Minibinder design against a bacterial protein adenylyltransferase

The target is a bacterial protein adenylyltransferase, an enzyme that attaches AMP to other proteins.

Target sequence: MSSIKYGTDDDPYSYKGTDILINKLDIRTNIILEKAEEEISTLAANSIDFSGLPFDANYWKSIHKLLFTDLYSWAGEFRTVNITKGSTIFCNPLYIDNELNKLFNNFNNMSSFSELSHSDLIQHVSEFYIELNLIHPFREGNGRSQRILFDHILANCGYSLEWNKITKDIWLQANICGVELNYKPMEDIISKCLKEF

Starting binder, a helical protein of 76 residues: SWKDLSKEEKRKILLFANKGTKAQLEEQYAKVKELQIAAVKDGSKAAKQKARFKLALYNQAIRNYKQTVRKIKALE

This is the structural model for those sequences.
Amino acid sequence: MSSIKYGTDDDPYSYKGTDILINKLDIRTNIILEKAEEEISTLAANSIDFSGLPFDANYWKSIHKLLFTDLYSWAGEFRTVNITKGSTIFCNPLYIDNELNKLFNNFNNMSSFSELSHSDLIQHVSEFYIELNLIHPFREGNGRSQRILFDHILANCGYSLEWNKITKDIWLQANICGVELNYKPMEDIISKCLKEF
Amino acid sequence: SWKDLSKEEKRKILLFANKGTKAQLEEQYAKVKELQIAAVKDGSKAAKQKARFKLALYNQAIRNYKQTVRKIKALE
């Protein structure tokens, strides 16, 4: 989960000379920080309310803030540094606002996505998920906050996603394929996990 | 790793994560009831959907809370 890499040792988000994110609990070990982050954010998610619309960058920021405010001083704020994960280079921080605005405007300008066919919904959600993942706007906590964002988007259409049906490896492969504009693996995942509620 | 921590250290993290959660769940249940009442009054599919989703979120939150309580008890 926290395999995101920073290109130099001068990361302002980390304790000096380390790759450990500065945090409100003064945790100095990445394995412990990762577990604390998981436990804290899982229960913090209980306080996140479903407001529905509009779904935009501020909606995503508010989710991230509620999840991580007890752990990180930058909760709800976009990163100011470049980050990578494996061979994926994420959006340059100077362009995050502009790129997210473009993606959300395009999403919001579609015909009512609640009127889309099941197959069209899967296609659009899959592409949108991958496009937002390539932005990766936060220093950490992108995955969990993005999944909650999509839970809310799909709930607005009368659907839920069963995230527990998906292994880490299947998710990794789908995102790698998405970098190359092959959305089929992500569409397959969404199709299997999507349920009317 | 997590298992290298003492029971006290593990318990401290879980208790911190779980602080205030019971009160938050009570507030969330009140919101579920509010949306259910509004859905009955409105009658639209959209209002019913919103209430059902909020209930599903609440049920998930209850499961997460119970799981954390079990983890804390296992460390005693």
């Amino acid at each position: 989960m926290s395999s995101i890499k920073y290109g130099t040792d001068d990361d302002p988000y980390s304790y000096k000379g380390t790759d450990i994110l500065i945090n409100k609990l003064d945790i100095r070990t990445n394995i412990i920080l990762e577990k604390a982050e998981e436990e804290i954010s899982t229960l913090a998610a209980n306080s996140i309310d479903f407001s529905g619309l509009p779904f935009d960058a501020n909606y995503w920021k508010s989710i991230h803030k509620l999840l991580f405010t007890d752990l990180y001083s930058w909760a709800g704020e976009f990163r100011t540094v470049n980050i990578t994960k494996g061979s994926t280079i994420f959006c340059n921080p100077l362009y995050i606002d502009n790129e997210l605005n473009k993606l959300f405007n395009n999403f919001n300008n579609m015909s009512s996505f609640s009127e889309l066919s099941h197959s069209d919904l899967i296609q659009h959600v899959s592409e949108f998920y991958i496009e937002l993942n390539l932005i990766h706007p936060f220093r950490e906590g992108n995955g969990r906050s993005q999944r909650i964002l999509f839970d809310h988007i799909l709930a607005n259409c009368g659907y839920s996603l069963e995230w527990n049906k998906i292994t880490k490896d299947i998710w990794l492969q789908a995102n790698i394929c998405g970098v190359e504009l092959n959305y089929k693996p992500m569409e397959d995942i969404i199709s299997k996990c999507l349920k009317e509620f | 790793s997590w298992k290298d921590l003492s029971k006290e250290e593990k318990r401290k993290i879980l208790l911190f994560a779980n602080k205030g959660t019971k009160a938050q769940l009570e507030e969330q249940y009140a919101k579920v009831k509010e949306l259910q009442i509004a859905a009955v009054k409105d009658g639209s599919k959209a209002a019913k959907q919103k209430a059902r989703f909020k209930l599903a979120l609440y049920n998930q939150a209850i499961r997460n809370y119970k799981q954390t309580v079990r983890k804390i008890k296992a460390l005693e």

The site runs along the target helix that carries Ile32, Lys35, Ala36, Glu39, Ile40, Leu43 and Asn46, with the loop residues Leu25 and Asp70 to one side. It continues past Asp49 and Phe50 to a patch formed by His152, Ala155 through Gly158, and the C-terminal Phe197. The binder's first helix lies over the Ala36 to Ile40 stretch, and its third helix reaches from Phe197 back to Glu39.

All structures and effects on binding described here come from computation, not from measurement. Each design is made from the baseline, the best binder up to that point, and is compared with it. Mutations are always in the binder.

Design 1. Mutating threonine 68 to serine is predicted to strengthen binding. This position, in the binder's third helix, rests against target Leu43 both before and after the change. Serine keeps the hydroxyl and drops the methyl group. An unbranched side chain may sit more easily in the helix, but the contacts themselves do not explain the gain. Ser68 enters the baseline.

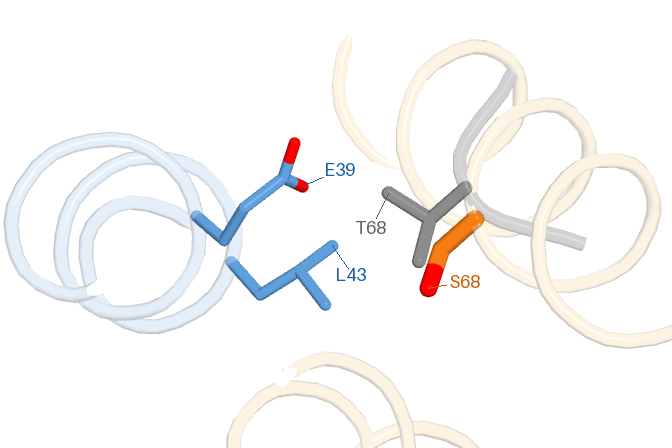
Threonine 68 to serine near target Glu39 and Leu43, with the old side chain in gray, the new one in orange and target residues in blue. In every panel, a dashed line is a polar contact in that particular model; the text counts only contacts that most of the models share.

Design 2. Two mutations in the third helix, glutamine 49 to arginine and alanine 56 to isoleucine, are together predicted to improve binding. Binder Gln49 only grazes the target from Ala155 to Gly158. Arg49 hydrogen bonds to the backbone of Asn156 and Cys157 and lies against Cys157, Gly158 and Phe197. These residues sit where a target helix ends, and the exposed carbonyls at such an end suit a positively charged hydrogen bond donor. Binder Ala56 has no lasting contact, whereas the larger Ile56 reaches the ring of target Phe197. Elsewhere, binder Gln28 loses its hydrogen bond to the backbone of target Asn46. Either mutation could account for the gain, and both are carried forward.

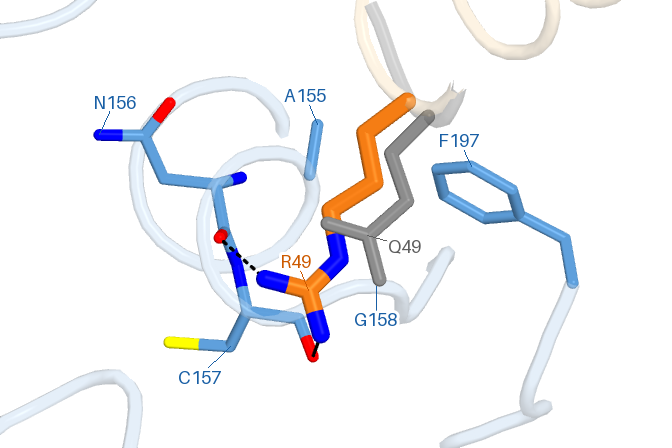
Glutamine 49 to arginine, shown with target Ala155, Asn156, Cys157, Gly158 and Phe197.

Design 3. Changing arginine 52 to glutamate is predicted to be tolerated, with no clear gain or loss. Both side chains lean on target Phe197 from the third helix. Since reversing the charge makes so little difference, the contact probably relies on the aliphatic stem that the two residues share. The baseline keeps Arg52.

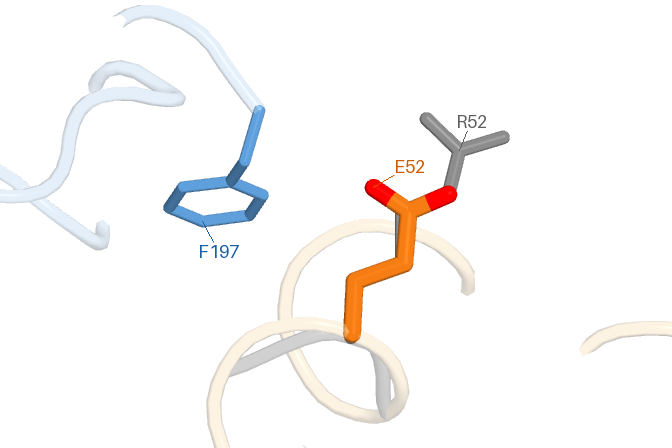
Arginine 52 to glutamate beside target Phe197.

Design 4. The mutation of lysine 10 to glutamine is predicted to be harmless but no improvement. Neither residue makes steady contact with the target from this position in the first helix, so the lost charge has no evident partner to miss. Lys10 stays.

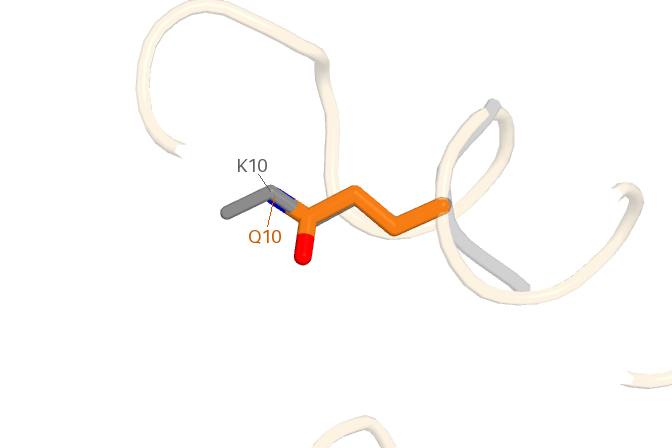
Lysine 10 to glutamine, with no target residue close enough to be drawn.

Design 5. Mutating arginine 49 to glutamate is predicted to weaken binding. The hydrogen bonds to the target backbone at Asn156 and Cys157 disappear, and Glu49 merely brushes Asn156, Gly158 and Phe197. A carboxylate cannot donate hydrogen bonds to carbonyls and is likely repelled by their partial negative charge. This single change supports a real role for Arg49, although it does not show how much arginine gains over the original glutamine. The baseline retains Arg49.

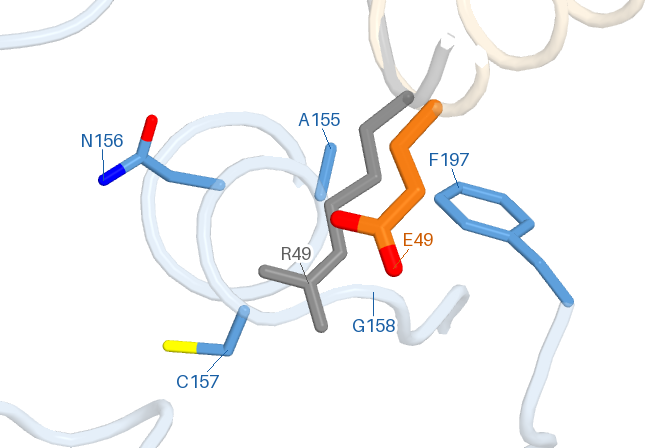
Arginine 49 to glutamate, shown against target Ala155 through Gly158 and Phe197.

Design 6. With glutamine 67 changed to arginine, affinity is expected to stay about the same. The position is in the third helix, directly beside the interface residue Ser68, yet neither glutamine nor the longer arginine finds a steady partner on the target. The mutation is not kept.

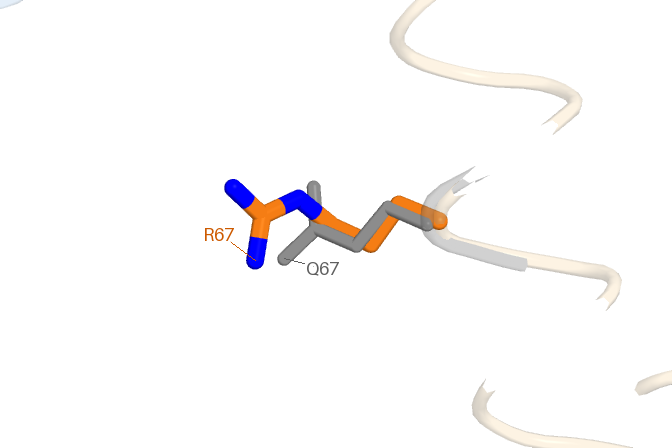
Glutamine 67 to arginine, with no target residue within drawing range.

Design 7. Combining lysine 10 to glutamine, lysine 19 to arginine and arginine 52 to glutamate is predicted to leave binding essentially unchanged. As in designs 3 and 4, binder Gln10 stays clear of the target and Glu52 remains against target Phe197. The new element is at position 19 in the first helix, where lysine makes only glancing contact with target Asp70 in this baseline and arginine forms a salt bridge with it. That bridge brings no evident benefit, perhaps because lysine already supplies a positive charge nearby. None of these mutations is adopted.

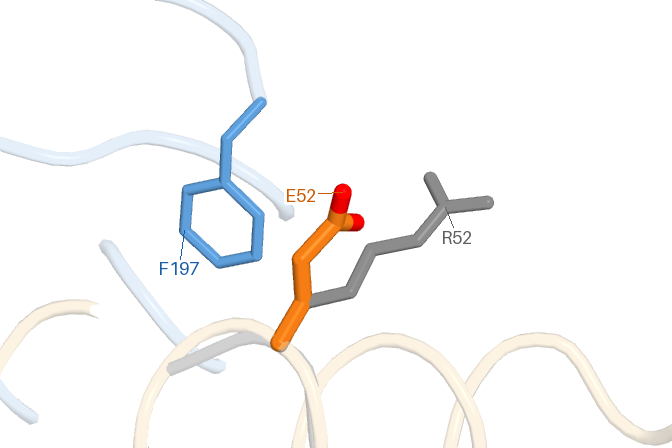
Arginine 52 to glutamate, one of this design's mutations, next to target Phe197.

Design 8. Changing valine 69 to leucine is predicted to be neutral for binding. This third-helix position has no steady contact with the target in either form, and the binder appears to absorb the slightly larger hydrophobic side chain. Val69 remains in the baseline.

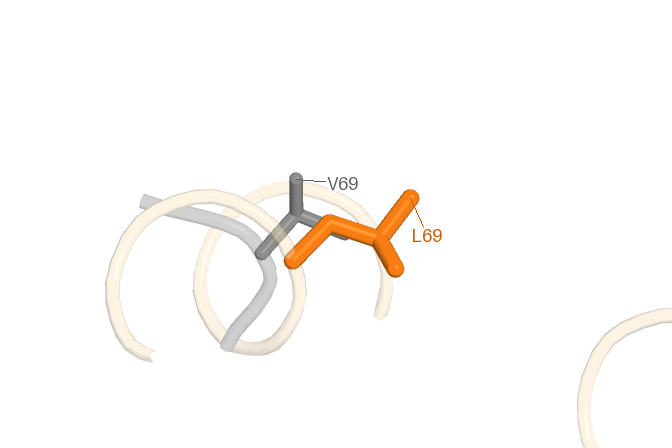
Valine 69 to leucine, with no target residue near enough to show.

Design 9. Mutating leucine 14 to asparagine, isoleucine 56 to lysine and lysine 71 to alanine is predicted to be severely damaging. The variant cannot be placed on the target with confidence, so only the baseline's contacts offer clues. There, binder Leu14 rests on target Glu39, Lys71 forms a salt bridge with the same glutamate, and Ile56 lies against Phe197. The mutations make one hydrophobic contact polar, remove a complementary charge and put a charge beside an aromatic ring. Disturbing both ends of the interface at once plausibly explains the loss, but no one mutation can be singled out. The baseline stands.

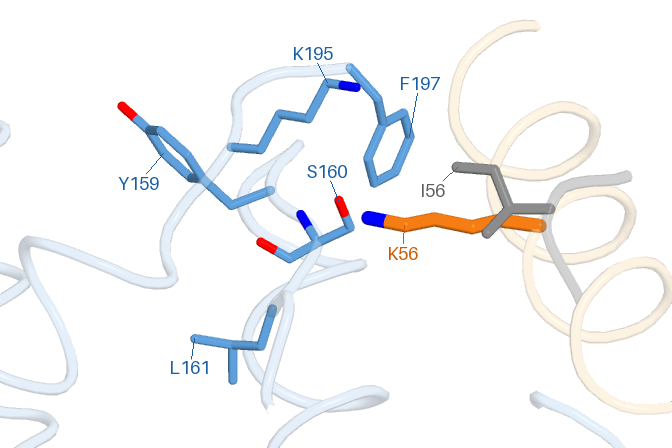
Isoleucine 56 to lysine, with the variant laid onto the baseline's pose, near target Tyr159, Ser160, Leu161, Lys195 and Phe197.

Design 10. The change of asparagine 64 to arginine is predicted to be tolerated without improving binding. From the third helix, Arg64 keeps the contact with target Thr42 and adds a hydrogen bond to Asn46. Binder Gln28 and Arg52 also gain hydrogen bonds, to the target backbone at Asn46 and Phe197 respectively. The richer set of contacts yields no net advantage, possibly because exposed polar groups bond about as well to water. Asn64 is retained.

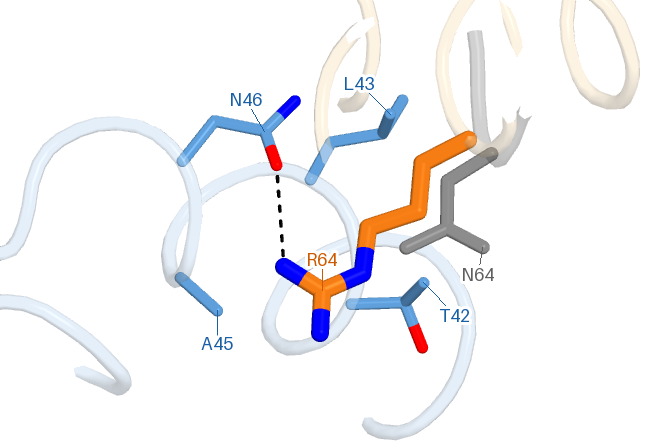
Asparagine 64 to arginine, shown with target Thr42, Leu43, Ala45 and Asn46.

Design 11. Three first-helix mutations, glutamate 9 to serine, leucine 14 to methionine and phenylalanine 16 to methionine, are expected to reduce affinity sharply. Position 9 is out of steady contact either way, and Met14 lies on target Glu39 as leucine does. The visible change is at position 16. Binder Phe16 spans target Leu25, Ile40 and Asp70, whereas Met16 reaches only Leu25. A slim, flexible chain probably fills this space less well than a broad ring, which makes it the leading suspect, though it is not tested alone. All three mutations are discarded.

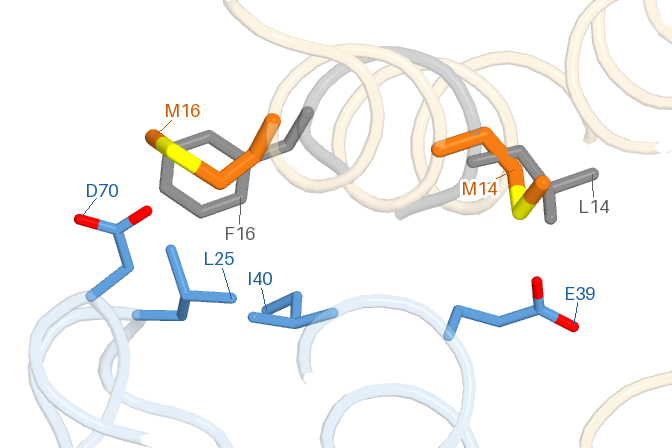
Phenylalanine 16 to methionine and leucine 14 to methionine, with target Leu25, Glu39, Ile40 and Asp70.

Design 12. Mutating lysine 12 to proline, threonine 21 to glycine and glutamate 76 to aspartate is predicted to be advantageous. None of the new residues makes steady contact with the target. Position 12 is in the first helix, position 76 is the C-terminus, and position 21 is in the loop after the first helix, where threonine just brushes target Leu43 and Asn46. The new contacts arise elsewhere: binder Gln24 hydrogen bonds to target Ser47, Gln28 settles against Asn46, and the backbone of Ala61 hydrogen bonds to Asn46. Glycine may let the loop turn so that the second helix seats more closely, or proline may alter the first helix, but their effects cannot be separated. All three mutations join the baseline.

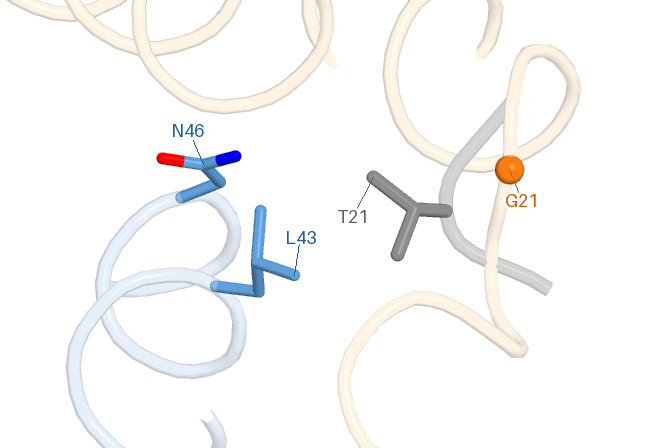
Threonine 21 to glycine near target Leu43 and Asn46.

Design 13. Together, asparagine 18 to valine, glutamine 28 to leucine and tyrosine 65 to glutamate are predicted to impair binding. Binder Val18 loses the contact that asparagine makes with target Leu43, and Glu65 gives up tyrosine's light touch on Leu43 and Asn46. In the second helix, Leu28 still meets target Asn46, now with a nonpolar side chain. The first helix also seems to shift. Binder Ile13 trades target Ala36 for Lys35, Phe16 leaves Leu25 and picks up Glu39, Leu14 comes off Glu39, and Leu5 in the preceding loop gains Ile31. Thinner coverage of Leu43 and this displacement may both contribute. The baseline is unchanged.

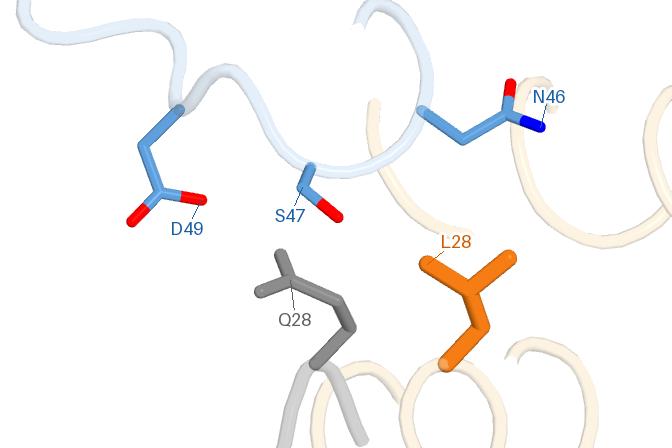
Glutamine 28 to leucine, shown with target Asn46, Ser47 and Asp49.

Design 14. The set of alanine 17 to leucine, isoleucine 56 to valine and alanine 61 to glutamine is predicted to be very harmful. No reliable binding arrangement emerges for this variant. In the baseline, binder Ala17 sits against target Glu39 and Ile40, and Ala61 lies close enough to Asn46 to hydrogen bond through its backbone. Larger side chains at such close approaches could hold the helices off the target, while the shorter Val56 may cover less of Phe197. The cause remains uncertain, and none of the mutations is carried forward.

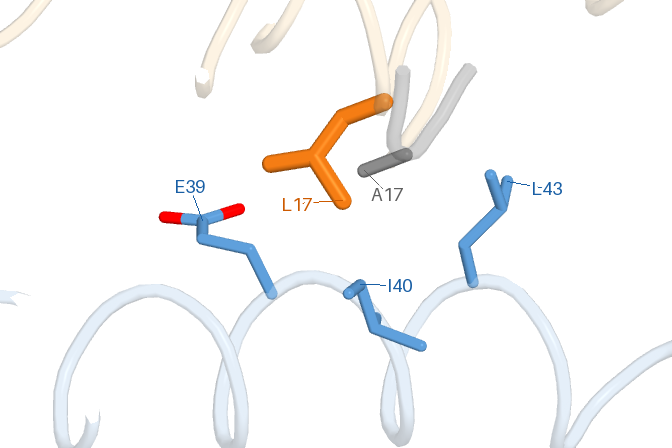
Alanine 17 to leucine beside target Glu39, Ile40 and Leu43.

Design 15. Mutating lysine 19 to glutamate and arginine 49 to glutamate is predicted to weaken binding greatly. In the current baseline, binder Lys19 forms a salt bridge with target Asp70. Glu19 makes no steady contact, as expected for one acid facing another. Glu49 again loses the backbone hydrogen bonds to target Asn156 and Cys157, and keeps only a faint contact with Gly158. The drop is larger than for Glu49 alone in design 5, which suggests that the charge at position 19 matters too, although the two designs start from different baselines. Lys19 and Arg49 stay.

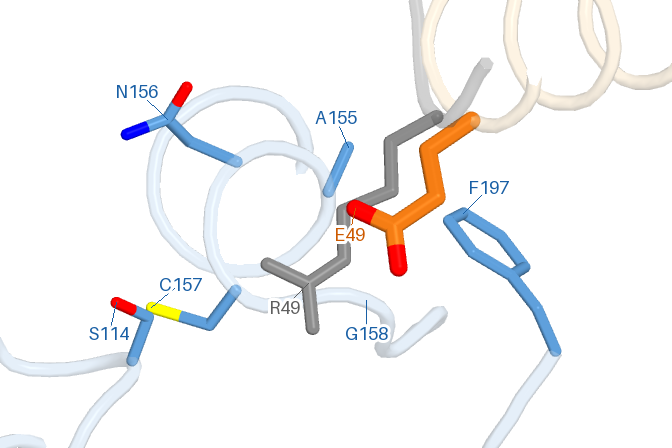
Arginine 49 to glutamate, shown with target Ser114, Ala155 through Gly158 and Phe197.

The best binder overall is design 12. It differs from the start by Pro12, Gly21, Arg49, Ile56, Ser68 and Asp76, and is predicted to bind far more strongly, with a confidently modelled interface.

Final sequence: SWKDLSKEEKRPILLFANKGGKAQLEEQYAKVKELQIAAVKDGSKAAKRKARFKLILYNQAIRNYKQSVRKIKALD

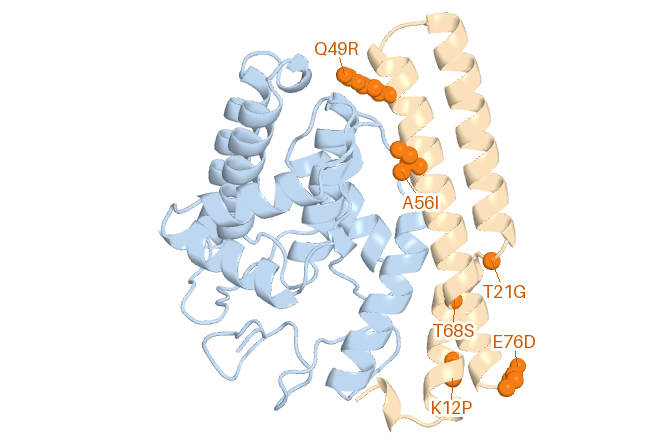
The whole final complex, with the target in pale blue, the binder in pale orange and the side chains that differ from the start as orange spheres.

The predictions favor a binder that holds both ends of this site. At the end near target Phe197, they favor arginine at binder position 49, donating hydrogen bonds to the backbone of Asn156 and Cys157, and disfavor glutamate there. Hydrophobic support comes from binder Ile56 on Phe197 and from Phe53, never mutated here, which lies among target Phe50, His152, Ala155 and Phe197. At the other end, the favored designs keep the aromatic Phe16 across target Leu25 and Ile40, lysine or arginine at position 19 facing Asp70, and Leu14 and Lys71 against Glu39.

Between the two ends, the predictions favor a close fit along the target helix. This means serine over threonine at binder position 68, small residues at 17 and 61, Asn18 on target Leu43, and polar Gln24 and Gln28 near Ser47 and Asn46. Apart from Arg49 and Ser68, these preferences rest on modelled contacts and grouped mutations and are less certain. The changes to avoid appear to be acids at 19 or 49, loss of the ring at 16, added bulk at the two alanines, and polar replacements for Leu14 or Ile56. Positions 10, 52, 64, 67 and 69 accept the substitutions tried, and an extra hydrogen bond or salt bridge does not by itself improve predicted binding.